User: The target is the HTH-type transcriptional regulator MgrA from Streptococcus.

Target sequence: MKREHNTIYLLKQTELTFEKVSNEILKPYALTHAQFKIIKYLYTVEGQTVIQKDIEQYFRMSSVTVARLLVNLEKNDWIVRTQSERDKRQNLIRLTEKAKNLKVEFETVSDQLESRLTGRLDATELEELRSLLRKMLAIDLDE

Starting minibinder: MTEAERDVEDARLIAIGEAAVKANDYTALSKEELHRISEALFRRKHQIGDDKSPESKRLQFILRYVLDYTIGNYY

Here is the predicted structure of the unmutated complex.
Amino acid sequence: MKREHNTIYLLKQTELTFEKVSNEILKPYALTHAQFKIIKYLYTVEGQTVIQKDIEQYFRMSSVTVARLLVNLEKNDWIVRTQSERDKRQNLIRLTEKAKNLKVEFETVSDQLESRLTGRLDATELEELRSLLRKMLAIDLDE
Amino acid sequence: MTEAERDVEDARLIAIGEAAVKANDYTALSKEELHRISEALFRRKHQIGDDKSPESKRLQFILRYVLDYTIGNYY
């Protein structure tokens, strides 16, 4: 019997499509989707002391993967990395002034990304979709 | 504020964040309150240092959901 659709397959393909669209829209900024996610995280925690381990834990990425992304972000002047004077095993991560000055523009990019993926849905469909996704995600909270 | 007073305030803020995460309901929290909660979580996590302890894992769980909500609604 042929399976009509697998919900998990559709969710995965939706995320991959979002990543593709994100990379297209971010190309003028010389940013990948992964790099943009790190920049958005850093906007959210601006003013706090952030170490590389925090990024690894939030994104569930290896230290090698995060280090590579941070090298590229630093090379293109999106972040500054410094060793802590008190603990030289810690890498402190901060946004550059370039990145801080683009905060509002990148909020617009986030809106464009949302619209590109969801623009085929009307407001009622969107609210229902969000409700269903939140219901599915609540499985993490069954403790 | 003394270090002891900050520790008490951080514990209060973390409890608020934990309750919001468990209820899956952030509607009582302003953007500023979410920021203060995340700051308390970062400070406590960094004080512990051991990212494999049950307390560190609990704090990371709360922090991830607080940040997910904050990013999704403000950034």
């Amino acid at each position: 019997m042929k399976r009509e659709h697998n919900t998990i397959y559709l969710l995965k393909q939706t995320e991959l499509t979002f990543e593709k669209v994100s990379n297209e829209i971010l190309k003028p900024y010389a940013l990948t989707h992964a790099q943009f996610k790190i920049i958005k995280y850093l906007y959210t925690v601006e003013g706090q002391t952030v170490i590389q381990k925090d990024i690894e834990q939030y994104f569930r990425m290896s230290s090698v993967t995060v280090a590579r992304l941070l090298v590229n972000l630093e090379k293109n002047d999106w972040i500054v990395r410094t060793q802590s004077e008190r603990d030289k095993r810690q890498n402190l991560i901060r946004l550059t002034e370039k990145a801080k000055n683009l905060k509002v523009e990148f909020e617009t990019v986030s809106d464009q990304l949302e619209s590109r993926l969801t623009g085929r849905l009307d407001a009622t469909e969107l609210e229902e979709l969000r409700s269903l996704l939140r219901k599915m995600l609540a499985i993490d909270l069954d403790e | 504020m003394t270090e002891a007073e900050r520790d008490v305030e951080d514990a209060r803020l973390i409890a608020i964040g934990e309750a919001a995460v468990k209820a899956n309901d952030y509607t009582a929290l302003s953007k500023e309150e979410l920021h203060r909660i995340s700051e308390a979580l970062f400070r406590r996590k960094h004080q512990i240092g051991d990212d494999k302890s049950p307390e560190s894992k609990r704090l990371q769980f709360i922090l991830r959901y607080v940040l997910d909500y904050t990013i999704g609604n403000y950034y």

Reply: All the structures and binding effects discussed here come from computational prediction, with no laboratory measurement behind them.

User: Is Phe42Met in the binder likely to hurt the interaction?

Reply: No, it is predicted to help. In the binder's second helix, Phe42 rests against the target's Val45, Gln48 and Asp54. Methionine trades Gln48 for Val50, and the binder's His46 reaches target Thr49, although binder Lys45 loses its salt bridge to Asp54. A flexible chain may fit this partly hydrophobic patch better than a rigid ring. This candidate becomes the template for further mutations.

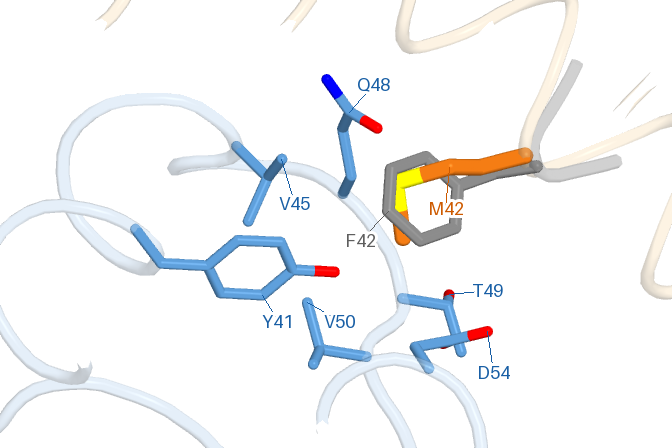
Phe42Met near Val45, Gln48, Val50 and Asp54, with the old side chain gray, the new one orange and target residues blue. Here and below, any dashes link polar atoms that lie close in one sampled model; the discussion ignores those that don't recur across predictions.

User: Does Tyr75Leu improve or worsen binding?

Reply: Neither; the prediction is neutral. At the binder's C-terminus, tyrosine lies against the target's Tyr43, Thr44 and Lys103. Leucine exchanges Lys103 for Lys40 and Glu107 and keeps a backbone hydrogen bond to Ser110, so the ring seems dispensable. The template keeps Tyr75.

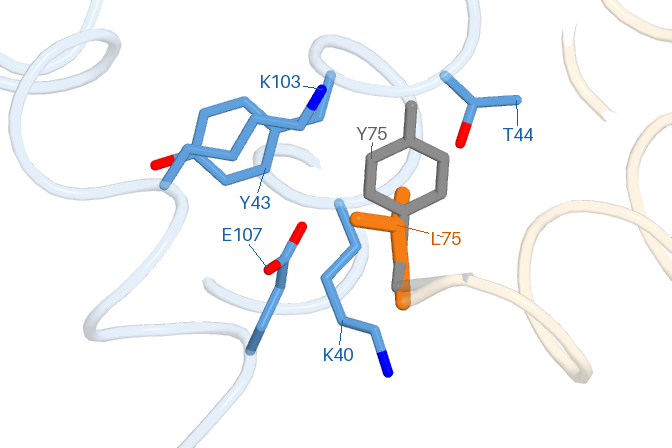
Tyr75Leu with the target's Lys40, Tyr43, Thr44, Lys103 and Glu107.

User: Could Lys45Glu strengthen binding?

Reply: No, predicted binding falls sharply. The binder's Lys45, in the second helix, hydrogen-bonds to target Gln57 and sits near Asp54. With glutamate, the binder has no reliable placement on the target. A negative charge beside Asp54 plausibly causes repulsion, so lysine stays.

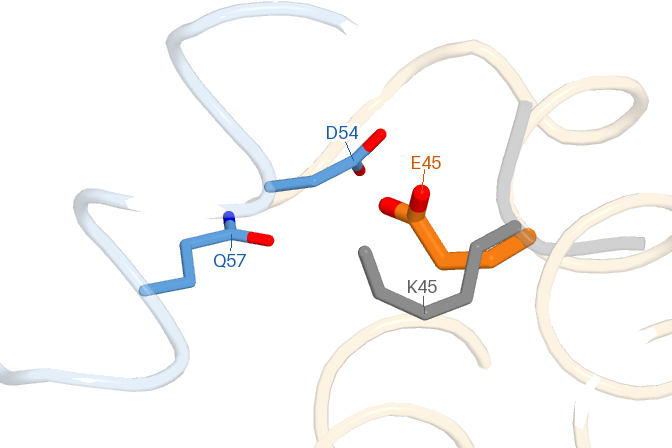
Lys45Glu overlaid on the template's pose, beside the target's Asp54 and Gln57.

User: Is Asp68Glu expected to keep, gain or lose binding?

Reply: It is expected to keep it. Asp68, in the binder's third helix, touches target Tyr58 and hydrogen-bonds to it. The longer glutamate retains the contact without the bond, which suggests that this bond is not essential. The template is unchanged.

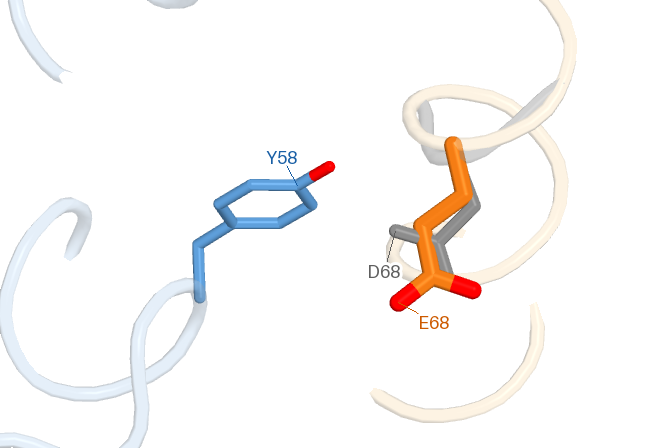
Asp68Glu next to the target's Tyr58.

User: Should Tyr75Arg be considered a gain-of-binding mutation?

Reply: No, it is modelled as neutral. Arginine gives up the tyrosine's contacts, lying along target Glu107 and forming a salt bridge with Asp111. The binder's His35 also shifts from target Thr44 toward Glu46 and Gln48. Pairing with an acidic patch may offset the lost packing, but the mutation is not adopted.

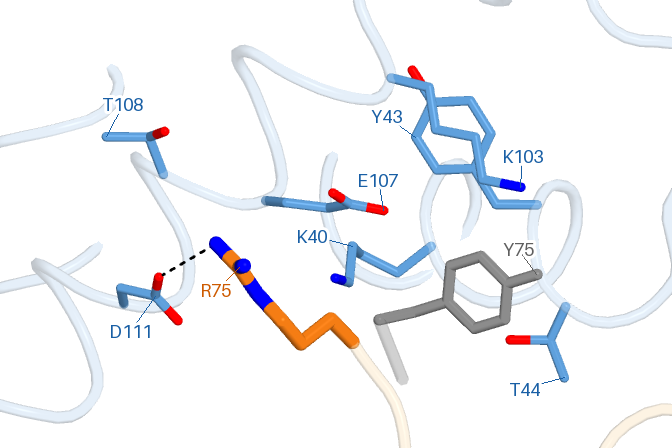
Tyr75Arg among the target's Tyr43, Thr44, Lys103, Glu107 and Asp111.

User: Would Asp51Ser harm the interaction?

Reply: No, predicted binding stays about level. Asp51, in the loop between the binder's second and third helices, hydrogen-bonds to target Gln57, which the shorter serine only grazes. Elsewhere, binder Lys45 regains its salt bridge to Asp54 and Met42 slips off target Val45. These shifts may cancel out, and Asp51 stays.

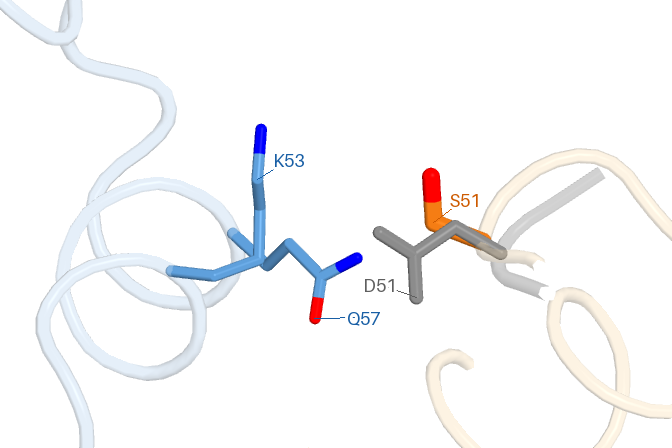
Asp51Ser near the target's Lys53 and Gln57.

User: Do Ser56Tyr and Tyr75Phe together improve or worsen binding to the target?

Reply: They are predicted to improve it. Ser56, in the binder's third helix, has no stable target contact, whereas tyrosine reaches Gln57, leaning on it and hydrogen-bonding to it as binder Asp51 lets go. Phe75 leaves the target's Thr44 and Lys103 and settles among Lys40, Tyr43, Phe106, Glu107 and Ser110, where a ring without a hydroxyl may sit more comfortably. The salt bridge from binder Lys45 to Asp54 also returns. Neither mutation can be credited alone, and both enter the template.

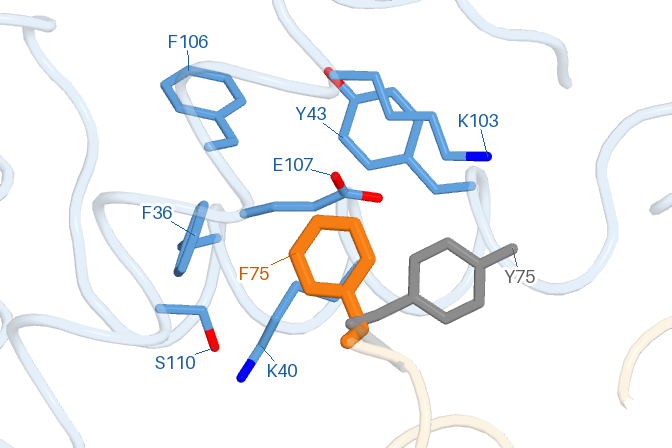
Tyr75Phe with the target's Lys40, Tyr43, Phe106, Glu107 and Ser110.

User: Could Met42Leu with His46Leu boost binding?

Reply: No, the pair is predicted to weaken it greatly. In the template, both residues touch target Asp54, and His46 also hydrogen-bonds to it and contacts Thr49. The candidate finds no dependable binding position. Leucine cannot make that bond and may leave the carboxylate covered without a partner, though its branched shape at position 42 could also be responsible. Both mutations are dropped.

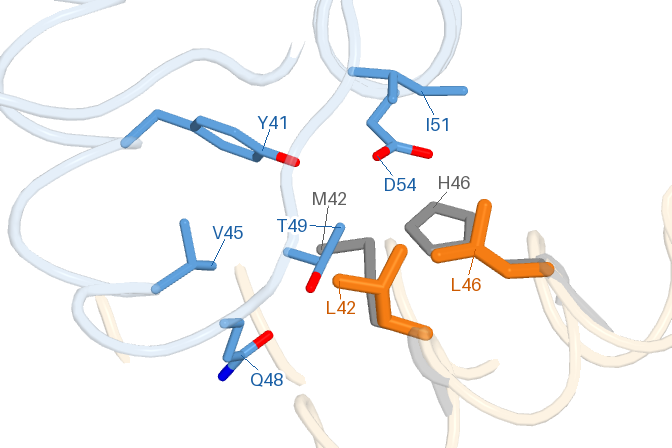
Met42Leu and His46Leu overlaid on the template's pose, near the target's Val45, Gln48, Thr49 and Asp54.

User: What is expected of Glu39Ser: binding kept, gained or lost?

Reply: Kept, in the prediction. Glu39, in the binder's second helix, sits against target Gln48, and serine does too. Neither the charge nor the length appears necessary there. The template retains Glu39.

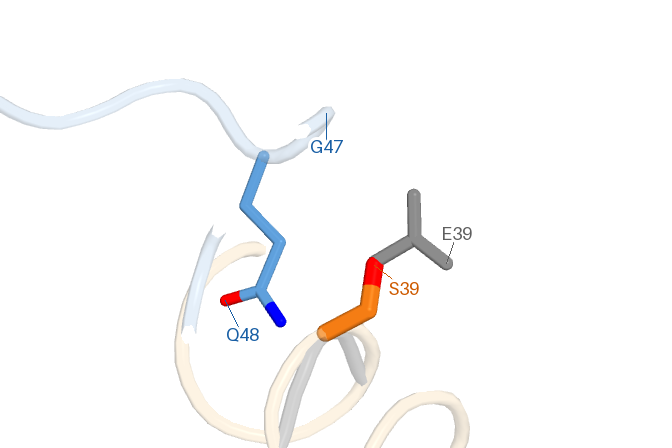
Glu39Ser beside the target's Gly47 and Gln48.

User: Does Leu67Ala count as a gain in binding?

Reply: No, it brings a large predicted loss. Leu67, in the binder's third helix, nestles among the target's Tyr41, Val45 and Tyr58. Alanine still touches the tyrosines but cannot reach Val45, probably leaving a hydrophobic pocket underfilled. The binder's His35 and Ser38 also lose hydrogen bonds to target Gln48, and a new salt bridge from binder Lys31 to Glu107 does not rescue the candidate. Leucine stays.

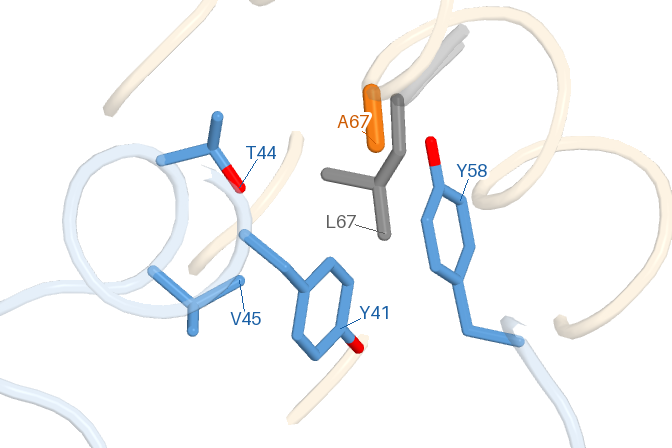
Leu67Ala among the target's Tyr41, Thr44, Val45 and Tyr58.

User: Is Lys22His likely to weaken the interaction?

Reply: No, the computed result is about the same. Position 22 is in the binder's first helix, and neither side chain makes lasting contact with the target, so little is at stake. The template is unchanged.

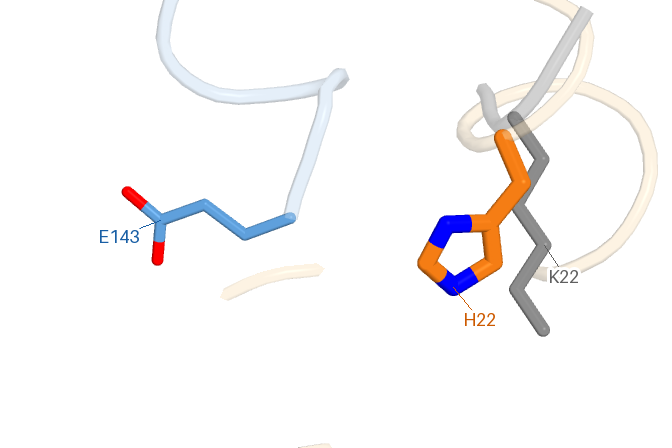
Lys22His with the target's Glu143.

User: Does combining Glu39Val and Leu67Trp improve or worsen binding?

Reply: It worsens predicted binding severely. Val39 keeps the contact with target Gln48. Trp67 touches the same target residues as leucine and adds Thr44, while the binder's His35 loses its hydrogen bonds to Glu46 and Gln48. The bulky ring may overfill the pocket. Since position 39 tolerates serine, tryptophan is the likelier cause, but the pair does not prove it. Neither is kept.

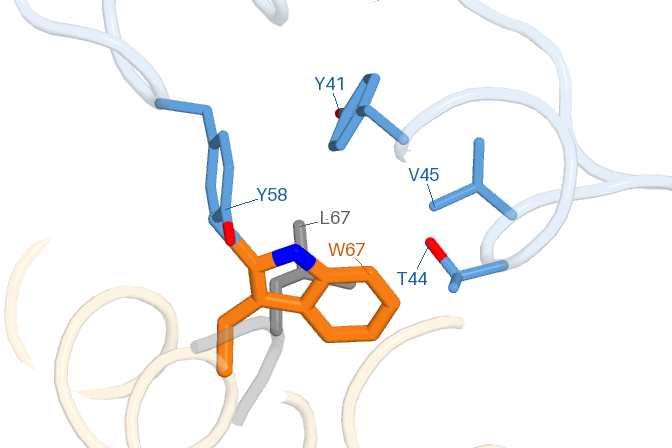
Leu67Trp among the target's Tyr41, Thr44, Val45 and Tyr58.

User: Might Gln60Met increase binding?

Reply: No, it is predicted to stay level. Gln60, in the binder's third helix, only brushes the target's Gln57 and Tyr58. Methionine sits more firmly against Gln57, but binder Arg64 stops resting on Tyr58, possibly an even trade. Gln60 remains.

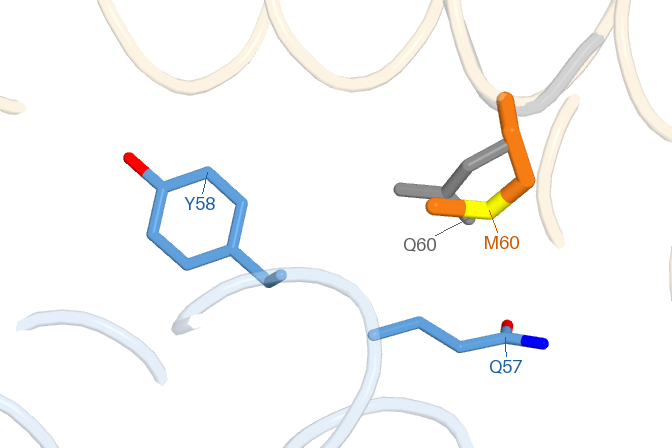
Gln60Met near the target's Gln57 and Tyr58.

User: Should a candidate with Lys45Tyr and Gln60Gly keep, gain or lose binding?

Reply: It is expected to lose a great deal, and no credible complex emerges. The template's Lys45 forms a salt bridge with target Asp54 and a hydrogen bond with Gln57, while Gln60 makes only glancing contact. Tyrosine removes the positive charge, as glutamate does, which fits a need for lysine here. Glycine could also destabilize the third helix, so the cause is not isolated. The template stands.

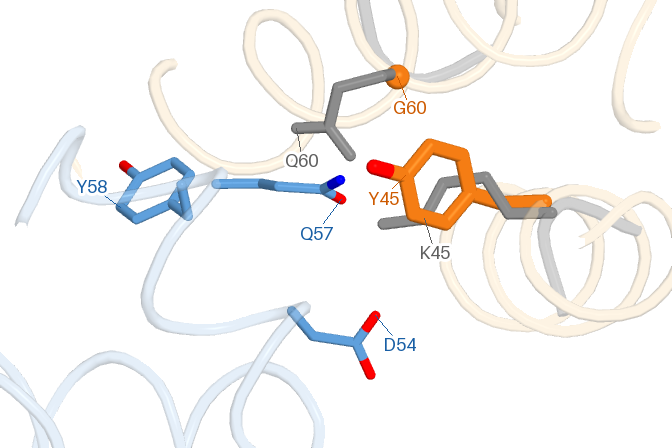
Lys45Tyr and Gln60Gly overlaid on the template's pose, with the target's Asp54, Gln57 and Tyr58.

User: Is Gln60Arg plus Tyr65His a gain-of-binding combination?

Reply: No, the prediction is neutral. Arg60 lies against target Gln57, more closely than glutamine. Further along the third helix, Tyr65 hydrogen-bonds to target Asp140 and touches Leu141; histidine contacts both without that bond. A smaller ring seems adequate, unless the two mutations offset each other. Neither is carried forward.

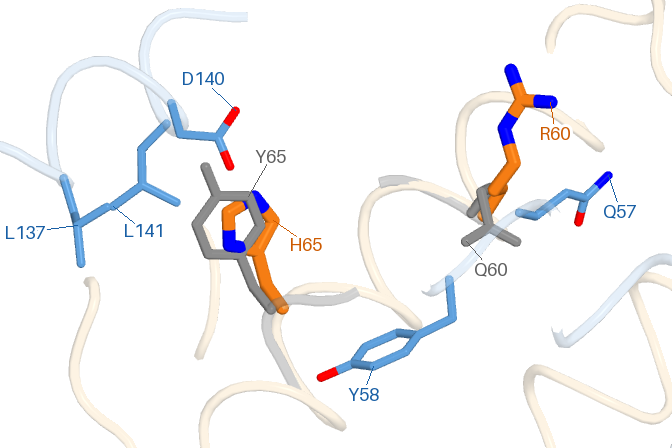
Tyr65His and Gln60Arg with the target's Gln57, Tyr58, Asp140 and Leu141.

User: Are Asn24Asp and Tyr56His together likely to damage the interaction?

Reply: No, modelled binding hardly changes. In the loop after the binder's first helix, Asp24 touches target Leu141 just as the similarly shaped asparagine does. His56 loses the tyrosine's hydrogen bond to target Gln57 and only skims that residue, suggesting the bond is not indispensable. The template stays the same.

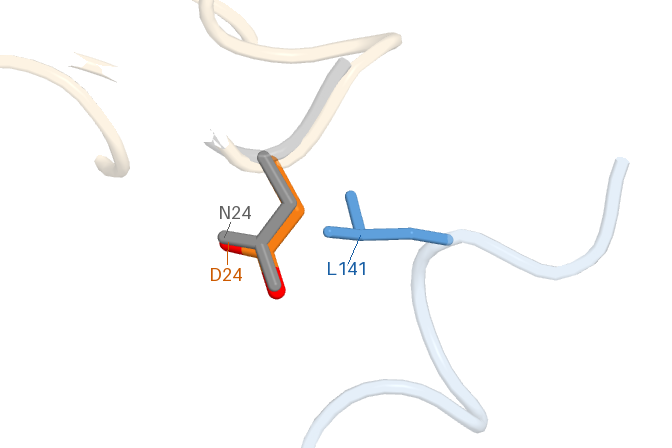
Asn24Asp beside the target's Leu141.

User: Does pairing Ser38Thr with Tyr56Ser strengthen or weaken binding?

Reply: It is predicted to weaken it. Ser38, in the binder's second helix, hydrogen-bonds to target Gln48, whereas the branched threonine makes only faint contact with Val45 and Gln48. Binder His35 loses its bonds to Glu46 and Gln48 too. Ser56 no longer holds target Gln57, although binder Asp51 bonds to it again. Either mutation could explain the decline, and both are discarded.

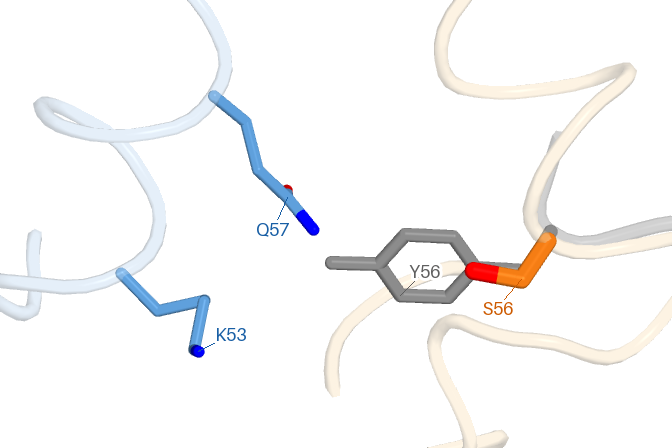
Tyr56Ser near the target's Lys53 and Gln57.

User: Which design is best overall?

Reply: The template carrying Phe42Met, Ser56Tyr and Tyr75Phe. It is predicted to bind far better than the starting design, with a confidently modelled interface.

Final sequence: MTEAERDVEDARLIAIGEAAVKANDYTALSKEELHRISEALMRRKHQIGDDKSPEYKRLQFILRYVLDYTIGNYF

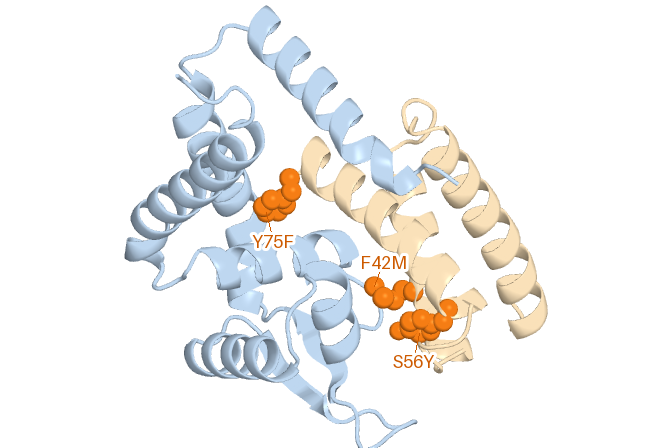
The final complex, with the target pale blue, the binder pale orange and side chains that differ from the start as orange spheres.

User: What does this target want from a binder?

Reply: The predictions favor a medium-sized hydrophobic side chain at binder position 67, where leucine fills the space among the target's Tyr41, Val45 and Tyr58. Around target Asp54 and Gln57, they favor positively charged Lys45, hydrogen-bonding His46 and flexible Met42. Tyr56 against Gln57 and Phe75 near target Tyr43 and Phe106 help as a pair.

The hydrogen bonds from binder His35 and Ser38 to the target's Glu46 to Gln48 loop also look worth preserving, since several candidates with weaker predicted binding lose some or all of them. Binder positions 22, 24, 39, 51, 60, 65 and 68 tolerate at least one substitution without a predicted gain.

The predictions argue most directly against an acidic residue at 45 and a very small one at 67. With less certainty, because the mutations come in pairs, they also disfavor tryptophan at 67, leucines at 42 and 46, tyrosine at 45 with glycine at 60, and threonine at 38 with serine at 56.